Designing an antibody against a Pleosporales AA1-like protein

The target is an AA1-like domain-containing protein from Pleosporales, possibly a single domain of it: MYLTTAILTTTLLTTLTSATIILGHANYNDGHKDTAVWIQGQDACAYTYMGHDSPCAYNGGNFVASNTFHYRIVNCDNGQPFTLQNEDGSKNAEAVLNPIDDLVHCPGGYTMGQTWVF

The starting binder is an antibody Fv: VH: QVQLVQSGAEVKKPGSSVKVSCKASGGTSSNYLISWVRQAPGQGLEWMGWILIVWDLTNYAQKFQGRVIITADESSNTAYMELNSLKSEDTAVYYCAKFFSEKDDSRSRSILVALGIWGQGTMVTVSS VL: DIVLTQTPLSLPVSLGDQASISCRSSQSLLNSNGYTELHWYLQKPGQSPKLLIYKVSNRFSGVPDRFSGSGSGTDFTLKISRVEAEDLGVYFCSQNSQYVQTTFGAGTKLELK

In silico complex, binder last:
């Protein structure tokens, strides 16, 4: 039991620490933008919609990521970094401002741009 | 390659305002983070703030909070820096500069790194 | 709030000399991504600053291999193994560790004796 539990615990801890949440935008050919979240390494074009403005204003900042976990973005005030919370309200990460030039071009006439990484 | 082209030199009186433009051209991205940096004659470099054009999101150095306004026009990829209540000590060359990103193979992602592309500078002279 | 202290402020050299410039940070420059965002620029008279070295030791595109950067903790060094005339100017260290807020050292003027 303990040897099996230790092996499973090590594997679970490794897999649980690998997810990185990206916050950015979907920019459409007609000029509108969606605020978007996705998991690094997964299809950005299948982003989670977070409204058109601040992610904190959409659904209280709550979302379900493609890994099925529930998160919340808070602290969207000017001059403060965004905070990613776990479902239980504990701090997952602070946002790191990391905009990159490379865009993801998506079928259906839109592009994804990264801005923050958690 | 992305280039940053700034507006021309300005001569201003104390108490007035100046607005300097910085157009990003030659790139395919709209996701630019533009910093403003000034340099008084014979002095070092002084960071004033940045703007992320796509979000119109700004961050200012504490020294300039309340006097500087950084704005952008996303459709033209142009950033602007306005400095109010000018004094003779605001005489400087004002630069815009853009961060570059680099792929980090060890983390399998790109990261924002350093100011790799600089505009030509805009001389602002404040004299009575 | 991060202060970068450069020494010396003036460095007279003869062409062909080795040159060494120090930058000391008031606190760690390791950001939340695990990188040390300490960079070096050269500004020649009448020109914009140009990036030389980024993240302590990486040469930017087109920078000759006579330029090298090193350091750890709060102490960083730029070295030029054999100074050429085109290397003369003012060198700045820079950091952007906290929400991309940038600070610069005061500069080191590399000049002929």
């Amino acid at each position: 039991m303990y040897l099996t539990t230790a092996i499973l615990t090590t594997t679970l801890l490794t897999t649980l620490t690998s997810a990185t949440i990206i916050l950015g935008h979907a920019n459409y050919n007609d000029g509108h933008k969606d605020t978007a979240v996705w998991i690094q390494g997964q299809d950005a074009c299948a982003y989670t919609y977070m409204g058109h403005d601040s992610p904190c204003a959409y659904n209280g900042g709550n979302f379900v990521a493609s890994n099925t976990f529930h998160y919340r973005i808070v602290n969207c005030d000017n001059g403060q970094p965004f905070t990613l919370q776990n479902e239980d309200g504990s701090k997952n990460a602070e946002a790191v401002l990391n905009p990159i030039d490379d865009l993801v071009h998506c079928p259906g006439g839109y592009t994804m741009g990264q801005t923050w990484v958690f | 390659q992305v280039q940053l082209v700034q507006s021309g030199a300005e001569v201003k009186k104390p108490g007035s305002s100046v607005k300097v433009s910085c157009k990003a051209s030659g790139g395919t991205s709209s996701n630019y983070l533009i910093s403003w940096v000034r340099q008084a004659p014979g002095q070092g470099l002084e960071w004033m703030g940045w703007i992320l054009i796509v979000w119109d999101l700004t961050n200012y150095a504490q020294k300039f909070q309340g006097r500087v306004i950084i704005t952008a026009d996303e459709s033209s990829n142009t950033a602007y820096m306005e400095l109010n209540s000018l004094k003779s000590e605001d005489t400087a060359v004002y630069y815009c500069a853009k961060f570059f990103s680099e792929k980090d193979d060890s983390r399998s992602r790109s990261i924002l790194v350093a100011l790799g592309i600089w505009g030509q500078g805009t001389m602002v002279t404040v004299s009575s | 709030d991060i202060v970068l202290t450069q020494t010396p402020l003036s460095l007279p050299v003869s062409l062909g000399d080795q040159a060494s410039i120090s930058c000391r940070s008031s606190q760690s420059l390791l950001n939340s991504n695990g990188y040390t965002e300490l960079h070096w620029y050269l500004q020649k008279p009448g020109q914009s600053p140009k990036l030389l070295i980024y993240k302590v030791s990486n040469r930017f595109s087109g920078v000759p291999d006579r330029f090298s950067g090193s350091g750890s903790g709060t102490d960083f060094t730029l070295k030029i193994s054999r100074v050429e005339a085109e290397d003369l100017g003012v060198y700045f260290c820079s950091q952007n560790s906290q929400y991309v807020q940038t600070t610069f050292g005061a500069g080191t003027k590399l000049e002929l004796k």

The antibody covers a target loop running from Leu97 to Asp101 and strands carrying His25, Lys33, Thr115 and Trp116. Numbering is sequential along each chain. Antibody residues are marked heavy-chain or light-chain, and unmarked residues belong to the target. All structures and effects here come from computation, not experiment. Each candidate is built on, and compared with, the best design so far, called the incumbent.

What does heavy-chain S29F/L112P do? Heavy-chain Ser29 hydrogen-bonds to the Asp101 backbone, while heavy-chain Leu112 lies against Asn98 and Pro99 and bonds to Asn98 through its own backbone. Predicted affinity is far lower, and no reliable complex emerges. Phenylalanine lacks serine's hydroxyl and proline has no backbone NH, so either could remove an anchor.

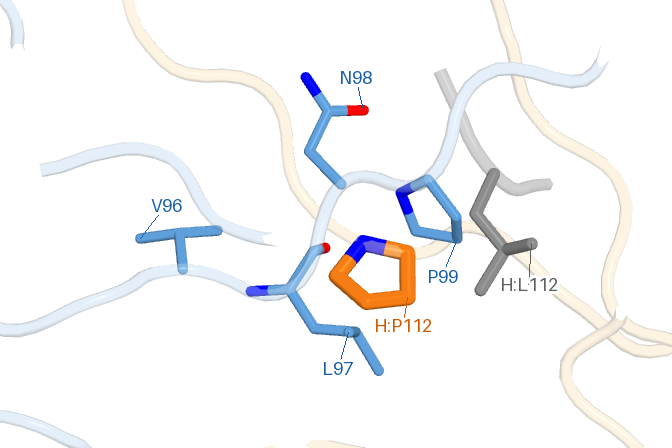
Heavy-chain L112P near Val96 to Pro99, with the old side chain gray, the new one orange and target residues blue. Dashes in these pictures mark polar contacts in a single prediction; the description keeps to bonds found in a majority of the models.

How does heavy-chain Y32K/V54H fare? The tyrosine grazes Asp101, and the valine rests on His25 and Lys33. The pair is computed to be highly unfavorable. The binding arrangement becomes too uncertain to show which mutation is responsible.

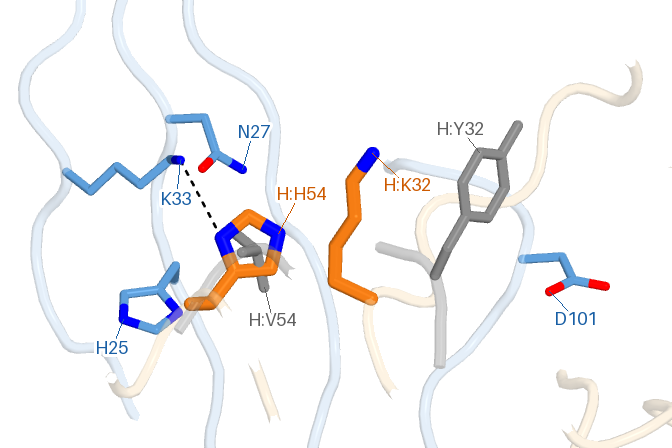
Heavy-chain V54H and Y32K with His25, Asn27, Lys33 and Asp101.

What about heavy-chain S30G/N31D/R107M? The asparagine hydrogen-bonds to the backbones of Ile100 and Gln114, while the serine and arginine only brush Asn27 and Gln40, respectively. This candidate comes out behind in the prediction. The new aspartate bonds to Thr115 instead, and the salt bridge from heavy-chain Lys98 to Asp101 disappears. Added negative charge may sit poorly near this acidic loop, though that effect is not isolated.

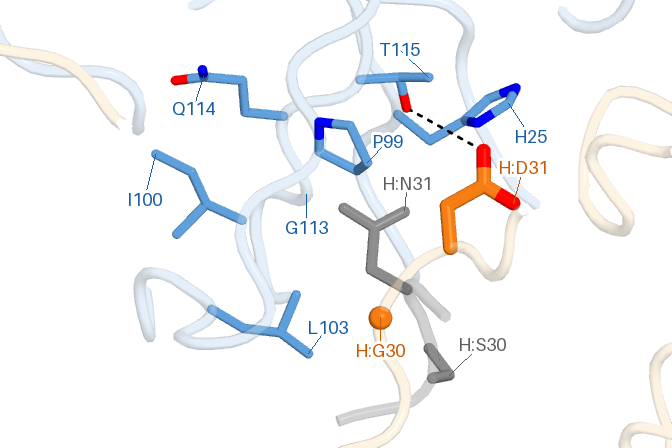
Heavy-chain N31D and S30G with His25, Ile100, Leu103, Gln114 and Thr115.

What happens when heavy-chain V54S/S110D joins light-chain V100H? Heavy-chain Val54 touches His25 and Lys33, heavy-chain Ser110 contacts Asn98 and Ile100, and light-chain Val100 leans on Leu97. The combination is predicted to improve binding and becomes the incumbent. The histidine keeps the Leu97 packing and adds a hydrogen bond to its backbone, the new serine's backbone bonds to Lys33, and the aspartate preserves the old contacts. Heavy-chain Trp55 trades Thr35 for Leu23 and Pro55. The extra hydrogen bonds plausibly help, but no single mutation can claim the gain.

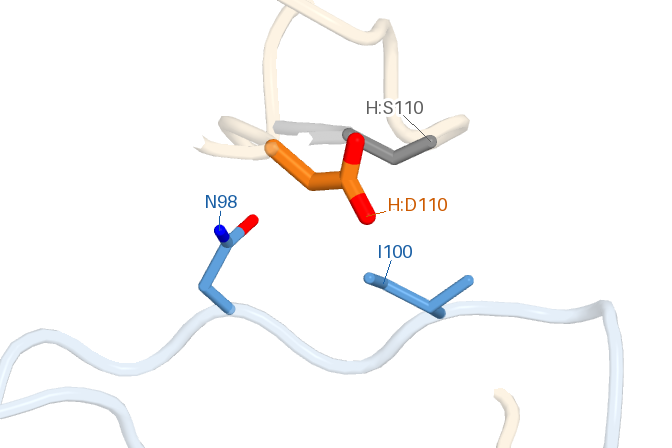
Heavy-chain S110D beside Asn98 and Ile100.

Does heavy-chain I111V make a difference? The isoleucine has only glancing contact with Asn98. Predicted affinity is higher, and the valine is carried forward. It just reaches Asn98 and Ile100, while heavy-chain Arg109 gains a hydrogen bond to Gln40 and heavy-chain Ser101 loses one to Pro99. The benefit is probably indirect, with the smaller side chain letting its loop settle differently.

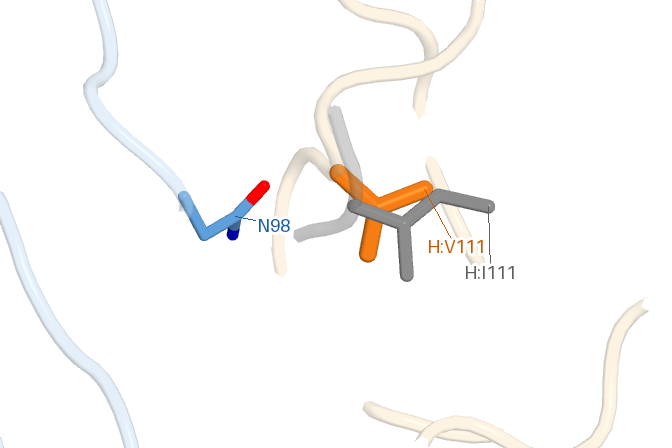
Heavy-chain I111V beside Asn98.

How does heavy-chain L112P perform with light-chain N33D? The leucine still holds Asn98 and Pro99, and the asparagine skims Val96. The candidate falls far behind in the prediction. Proline touches Leu97 and Asn98 but gives up the backbone hydrogen bond, a likely cost. The aspartate finds no stable partner, and heavy-chain Arg109 leaves Gln40.

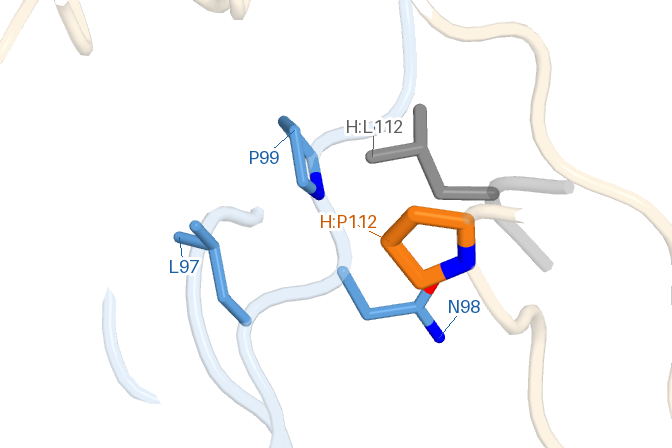
Heavy-chain L112P with Leu97, Asn98 and Pro99.

And heavy-chain L57M/L112P with light-chain E37Y? Heavy-chain Leu57 rests on Trp116, heavy-chain Leu112 holds Asn98 and Pro99, and the glutamate has no lasting target contact. This set is computed to be unfavorable. Methionine reaches Phe82 as well as Trp116, and tyrosine stays off the target. Proline packs along Leu97 to Pro99, yet the Asn98 hydrogen bond is again missing, suggesting that packing cannot replace it.

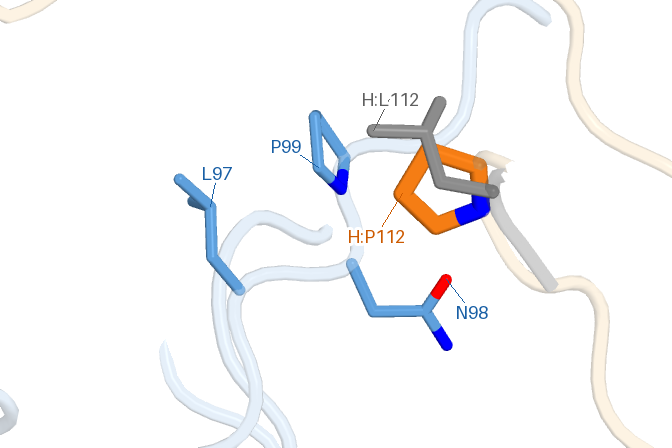
Heavy-chain L112P against the Leu97 to Pro99 stretch.

What follows from heavy-chain L33S/V111L? The leucine lightly touches Leu97 and Pro99, and the valine lightly touches Asn98 and Ile100. Binding is predicted to be severely impaired. Serine loses contact, the new leucine meets Val96, and heavy-chain Trp50 comes away from Leu97. Shrinking one side chain while enlarging another may unseat the target loop.

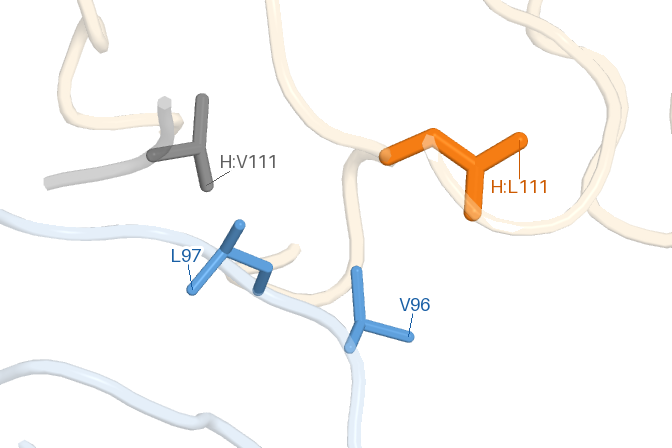
Heavy-chain V111L near Val96 and Leu97, with the old binder superposed on the new pose.

Where does heavy-chain L57M/R107L land? The leucine packs against Trp116, and the arginine's backbone hydrogen-bonds to Gln40. The pair comes out ahead in the prediction and becomes the incumbent. Both interactions persist, so the contacts do not explain the gain. Flexible methionine may fit the tryptophan better, or shedding a positive charge may help.

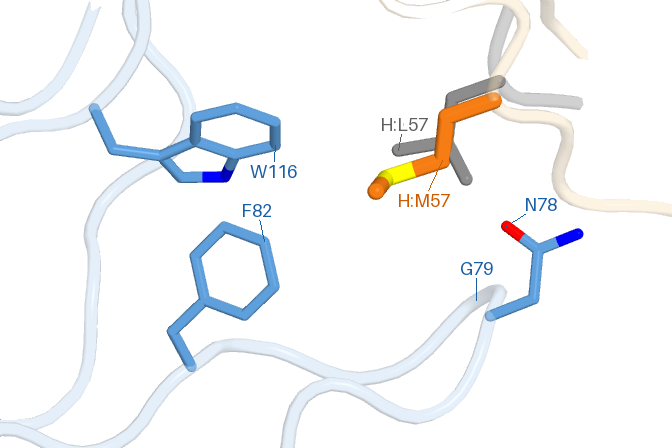
Heavy-chain L57M with Asn78, Gly79, Phe82 and Trp116.

What is the effect of heavy-chain N31S? The asparagine bridges the backbones of Ile100 and Gln114. Predicted affinity is about unchanged, and the incumbent stays. Serine packs on Ile100 and hydrogen-bonds to Asp101, while heavy-chain Ser29 loses its bond to that aspartate's backbone. One polar network apparently substitutes for another.

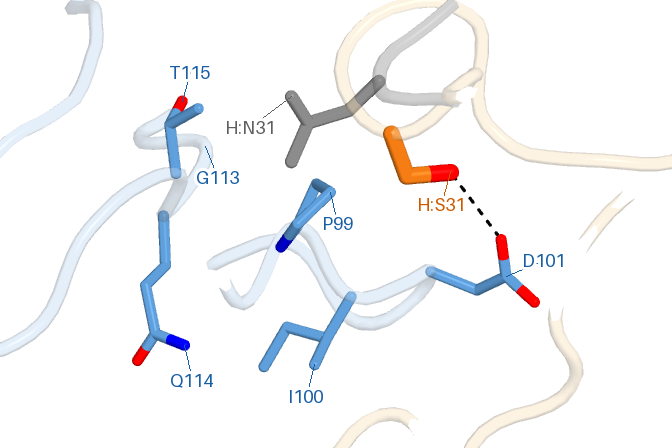
Heavy-chain N31S among Pro99 to Asp101 and Gly113 to Thr115.

What about light-chain Y99Q? The tyrosine lies against Gln80, Pro81 and Leu97 and hydrogen-bonds to Trp116 and the Gln80 backbone. The mutation is computed to be roughly neutral and is not kept. Glutamine only grazes Gln80 and Leu97, but heavy-chain Leu52 and Met57 pick up Leu97 and Gln80, respectively, which may compensate. A well-connected residue is not necessarily essential.

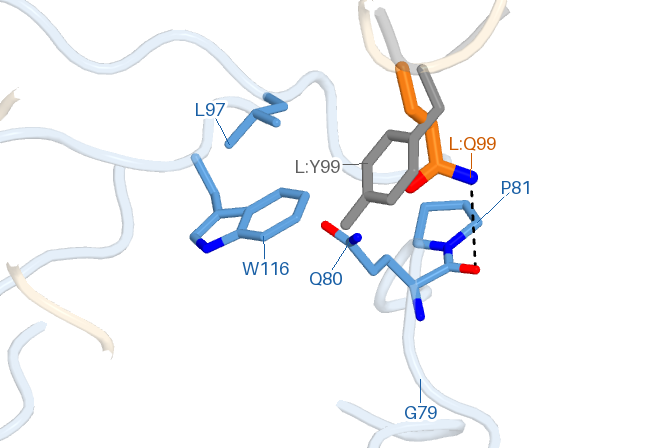
Light-chain Y99Q with Gly79, Gln80, Pro81, Leu97 and Trp116.

How does heavy-chain W55L/L107T/L112S compare? The tryptophan spans Leu23, Gly24, His25, Pro55, Thr115 and Trp116 and hydrogen-bonds to Thr115. Heavy-chain Leu107 bonds to Gln40, and heavy-chain Leu112 holds Asn98 and Pro99. Predicted affinity is much lower. The leucine replacing tryptophan reaches only His25 and Thr115, threonine disengages, and serine makes hydrogen bonds without the former packing. Lost nonpolar coverage is a likely cause.

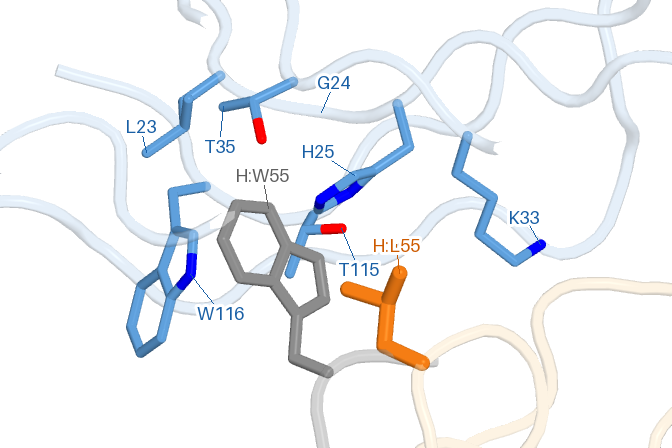
Heavy-chain W55L with Leu23, Gly24, His25, Thr115 and Trp116.

What does heavy-chain T28L/L112K bring? The threonine brushes Asp101 and Leu103, and the leucine packs against Asn98 and Pro99. The result is computed to be strongly unfavorable. The new leucine makes no steady contact. Lysine retains the Asn98 backbone bond but not the packing, suggesting that this bond alone is insufficient.

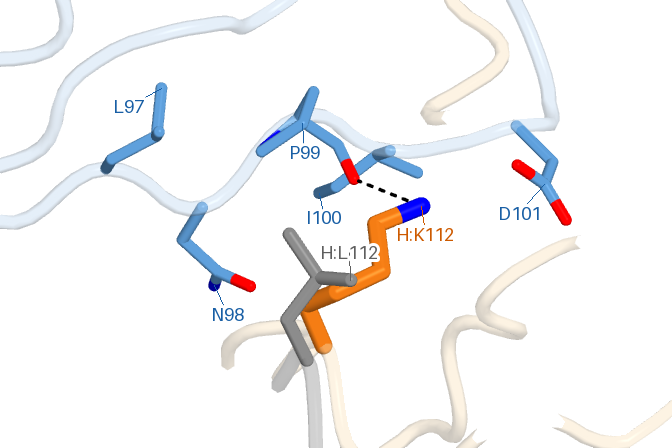
Heavy-chain L112K beside Leu97 to Asp101.

How does heavy-chain N31A/W55N/M57V turn out? The asparagine bonds to Ile100 and Gln114, the tryptophan covers the strands, and the methionine meets Trp116. The candidate comes out far behind in the prediction. Alanine touches Asp101 without hydrogen bonding, and valine scarcely reaches Thr115. The new asparagine keeps the Thr115 bond but packs only on His25. All these side chains are smaller, and probably leave too much surface uncovered.

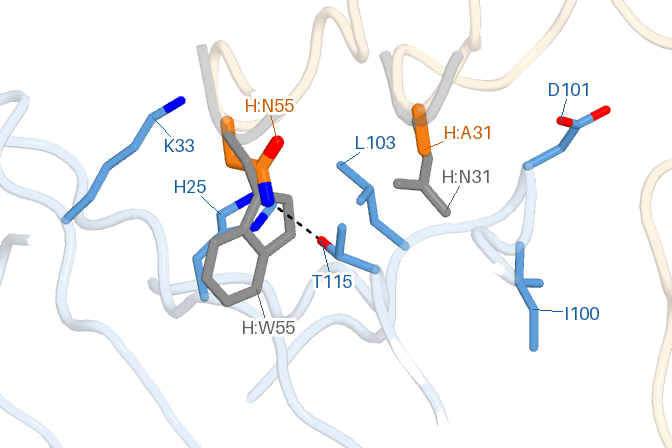
Heavy-chain W55N and N31A near His25, Ile100, Asp101 and Thr115, with the old binder superposed on the new pose.

What of heavy-chain W55Y/M57L/L112A? The tryptophan and methionine both touch Trp116, while the leucine rests on Asn98 and Pro99. These mutations are predicted to impair binding greatly. The restored leucine still meets Trp116, but tyrosine packs only on His25 and Lys33, and alanine keeps just the backbone bond. A smaller aromatic ring seems unable to match tryptophan's reach, although the alanine may share the blame.

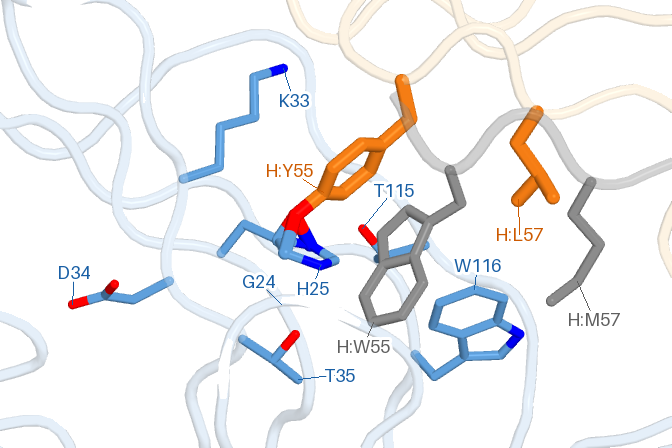
Heavy-chain W55Y and M57L with His25, Lys33, Thr115 and Trp116.

What does heavy-chain L33R do by itself? The leucine sits against Leu97. Predicted affinity drops steeply, and no dependable binding arrangement is found. A long, charged side chain probably cannot be accommodated beside the nonpolar Leu97 and Pro99.

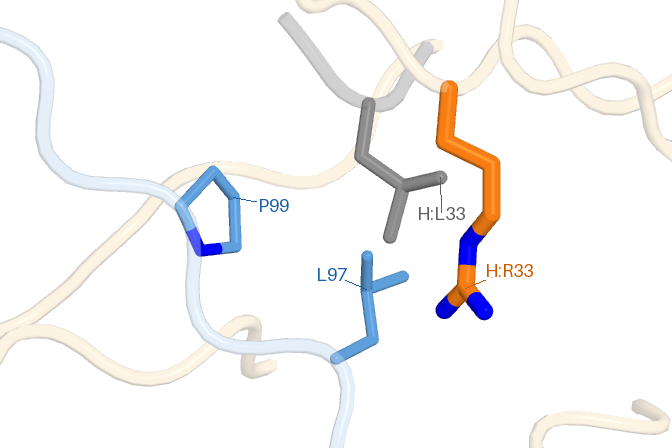
Heavy-chain L33R with Leu97 and Pro99.

How does heavy-chain L52F/R109L fare? The leucine nestles among Pro99, Thr115 and Trp116, and the arginine hydrogen-bonds to Gln40 and packs against it and Val117. This pair is computed to be very unfavorable. Phenylalanine loses Trp116, and the new leucine keeps only Val117. A poorly fitting ring, the loss of Gln40, or both could be responsible.

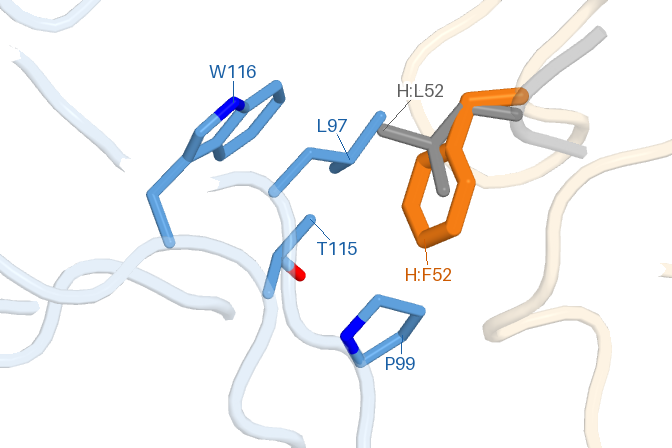
Heavy-chain L52F with Leu97, Pro99, Thr115 and Trp116.

The best design carries heavy-chain V54S/L57M/R107L/S110D/I111V and light-chain V100H. It has a confidently modelled interface and comes out far ahead of the start in the prediction: VH: QVQLVQSGAEVKKPGSSVKVSCKASGGTSSNYLISWVRQAPGQGLEWMGWILISWDMTNYAQKFQGRVIITADESSNTAYMELNSLKSEDTAVYYCAKFFSEKDDSLSRDVLVALGIWGQGTMVTVSS VL: DIVLTQTPLSLPVSLGDQASISCRSSQSLLNSNGYTELHWYLQKPGQSPKLLIYKVSNRFSGVPDRFSGSGSGTDFTLKISRVEAEDLGVYFCSQNSQYHQTTFGAGTKLELK

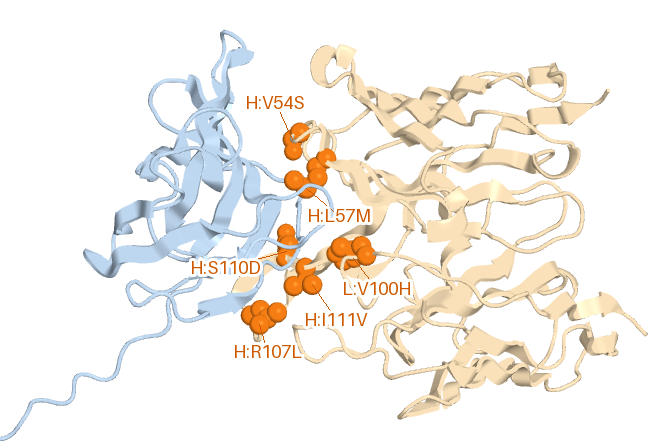
The final complex, with the target pale blue, the binder pale orange and the mutated side chains as orange spheres.

The predictions favor a binder that combines nonpolar packing with backbone hydrogen bonds along Leu97 to Asp101. Heavy-chain Leu112 supplies both, heavy-chain Leu33 and Trp50 cover Leu97, and light-chain His100 packs on it and bonds to its backbone. On the strands, they favor the broad ring of heavy-chain Trp55, flanked by heavy-chain Leu52 and Met57 at Trp116. Around these patches, the favored design places heavy-chain Arg109 at Gln40 and keeps salt bridges from heavy-chain Lys98 to Asp101 and heavy-chain Glu74 to Lys33. Valine suits heavy-chain position 111, heavy-chain position 31 accepts asparagine or serine, and light-chain position 99 tolerates glutamine.

The predictions argue against arginine at heavy-chain position 33, smaller side chains at heavy-chain position 55, and proline, lysine or small residues at heavy-chain position 112. Only the first of these is tested alone, so the others rest on a recurring pattern across combined mutations.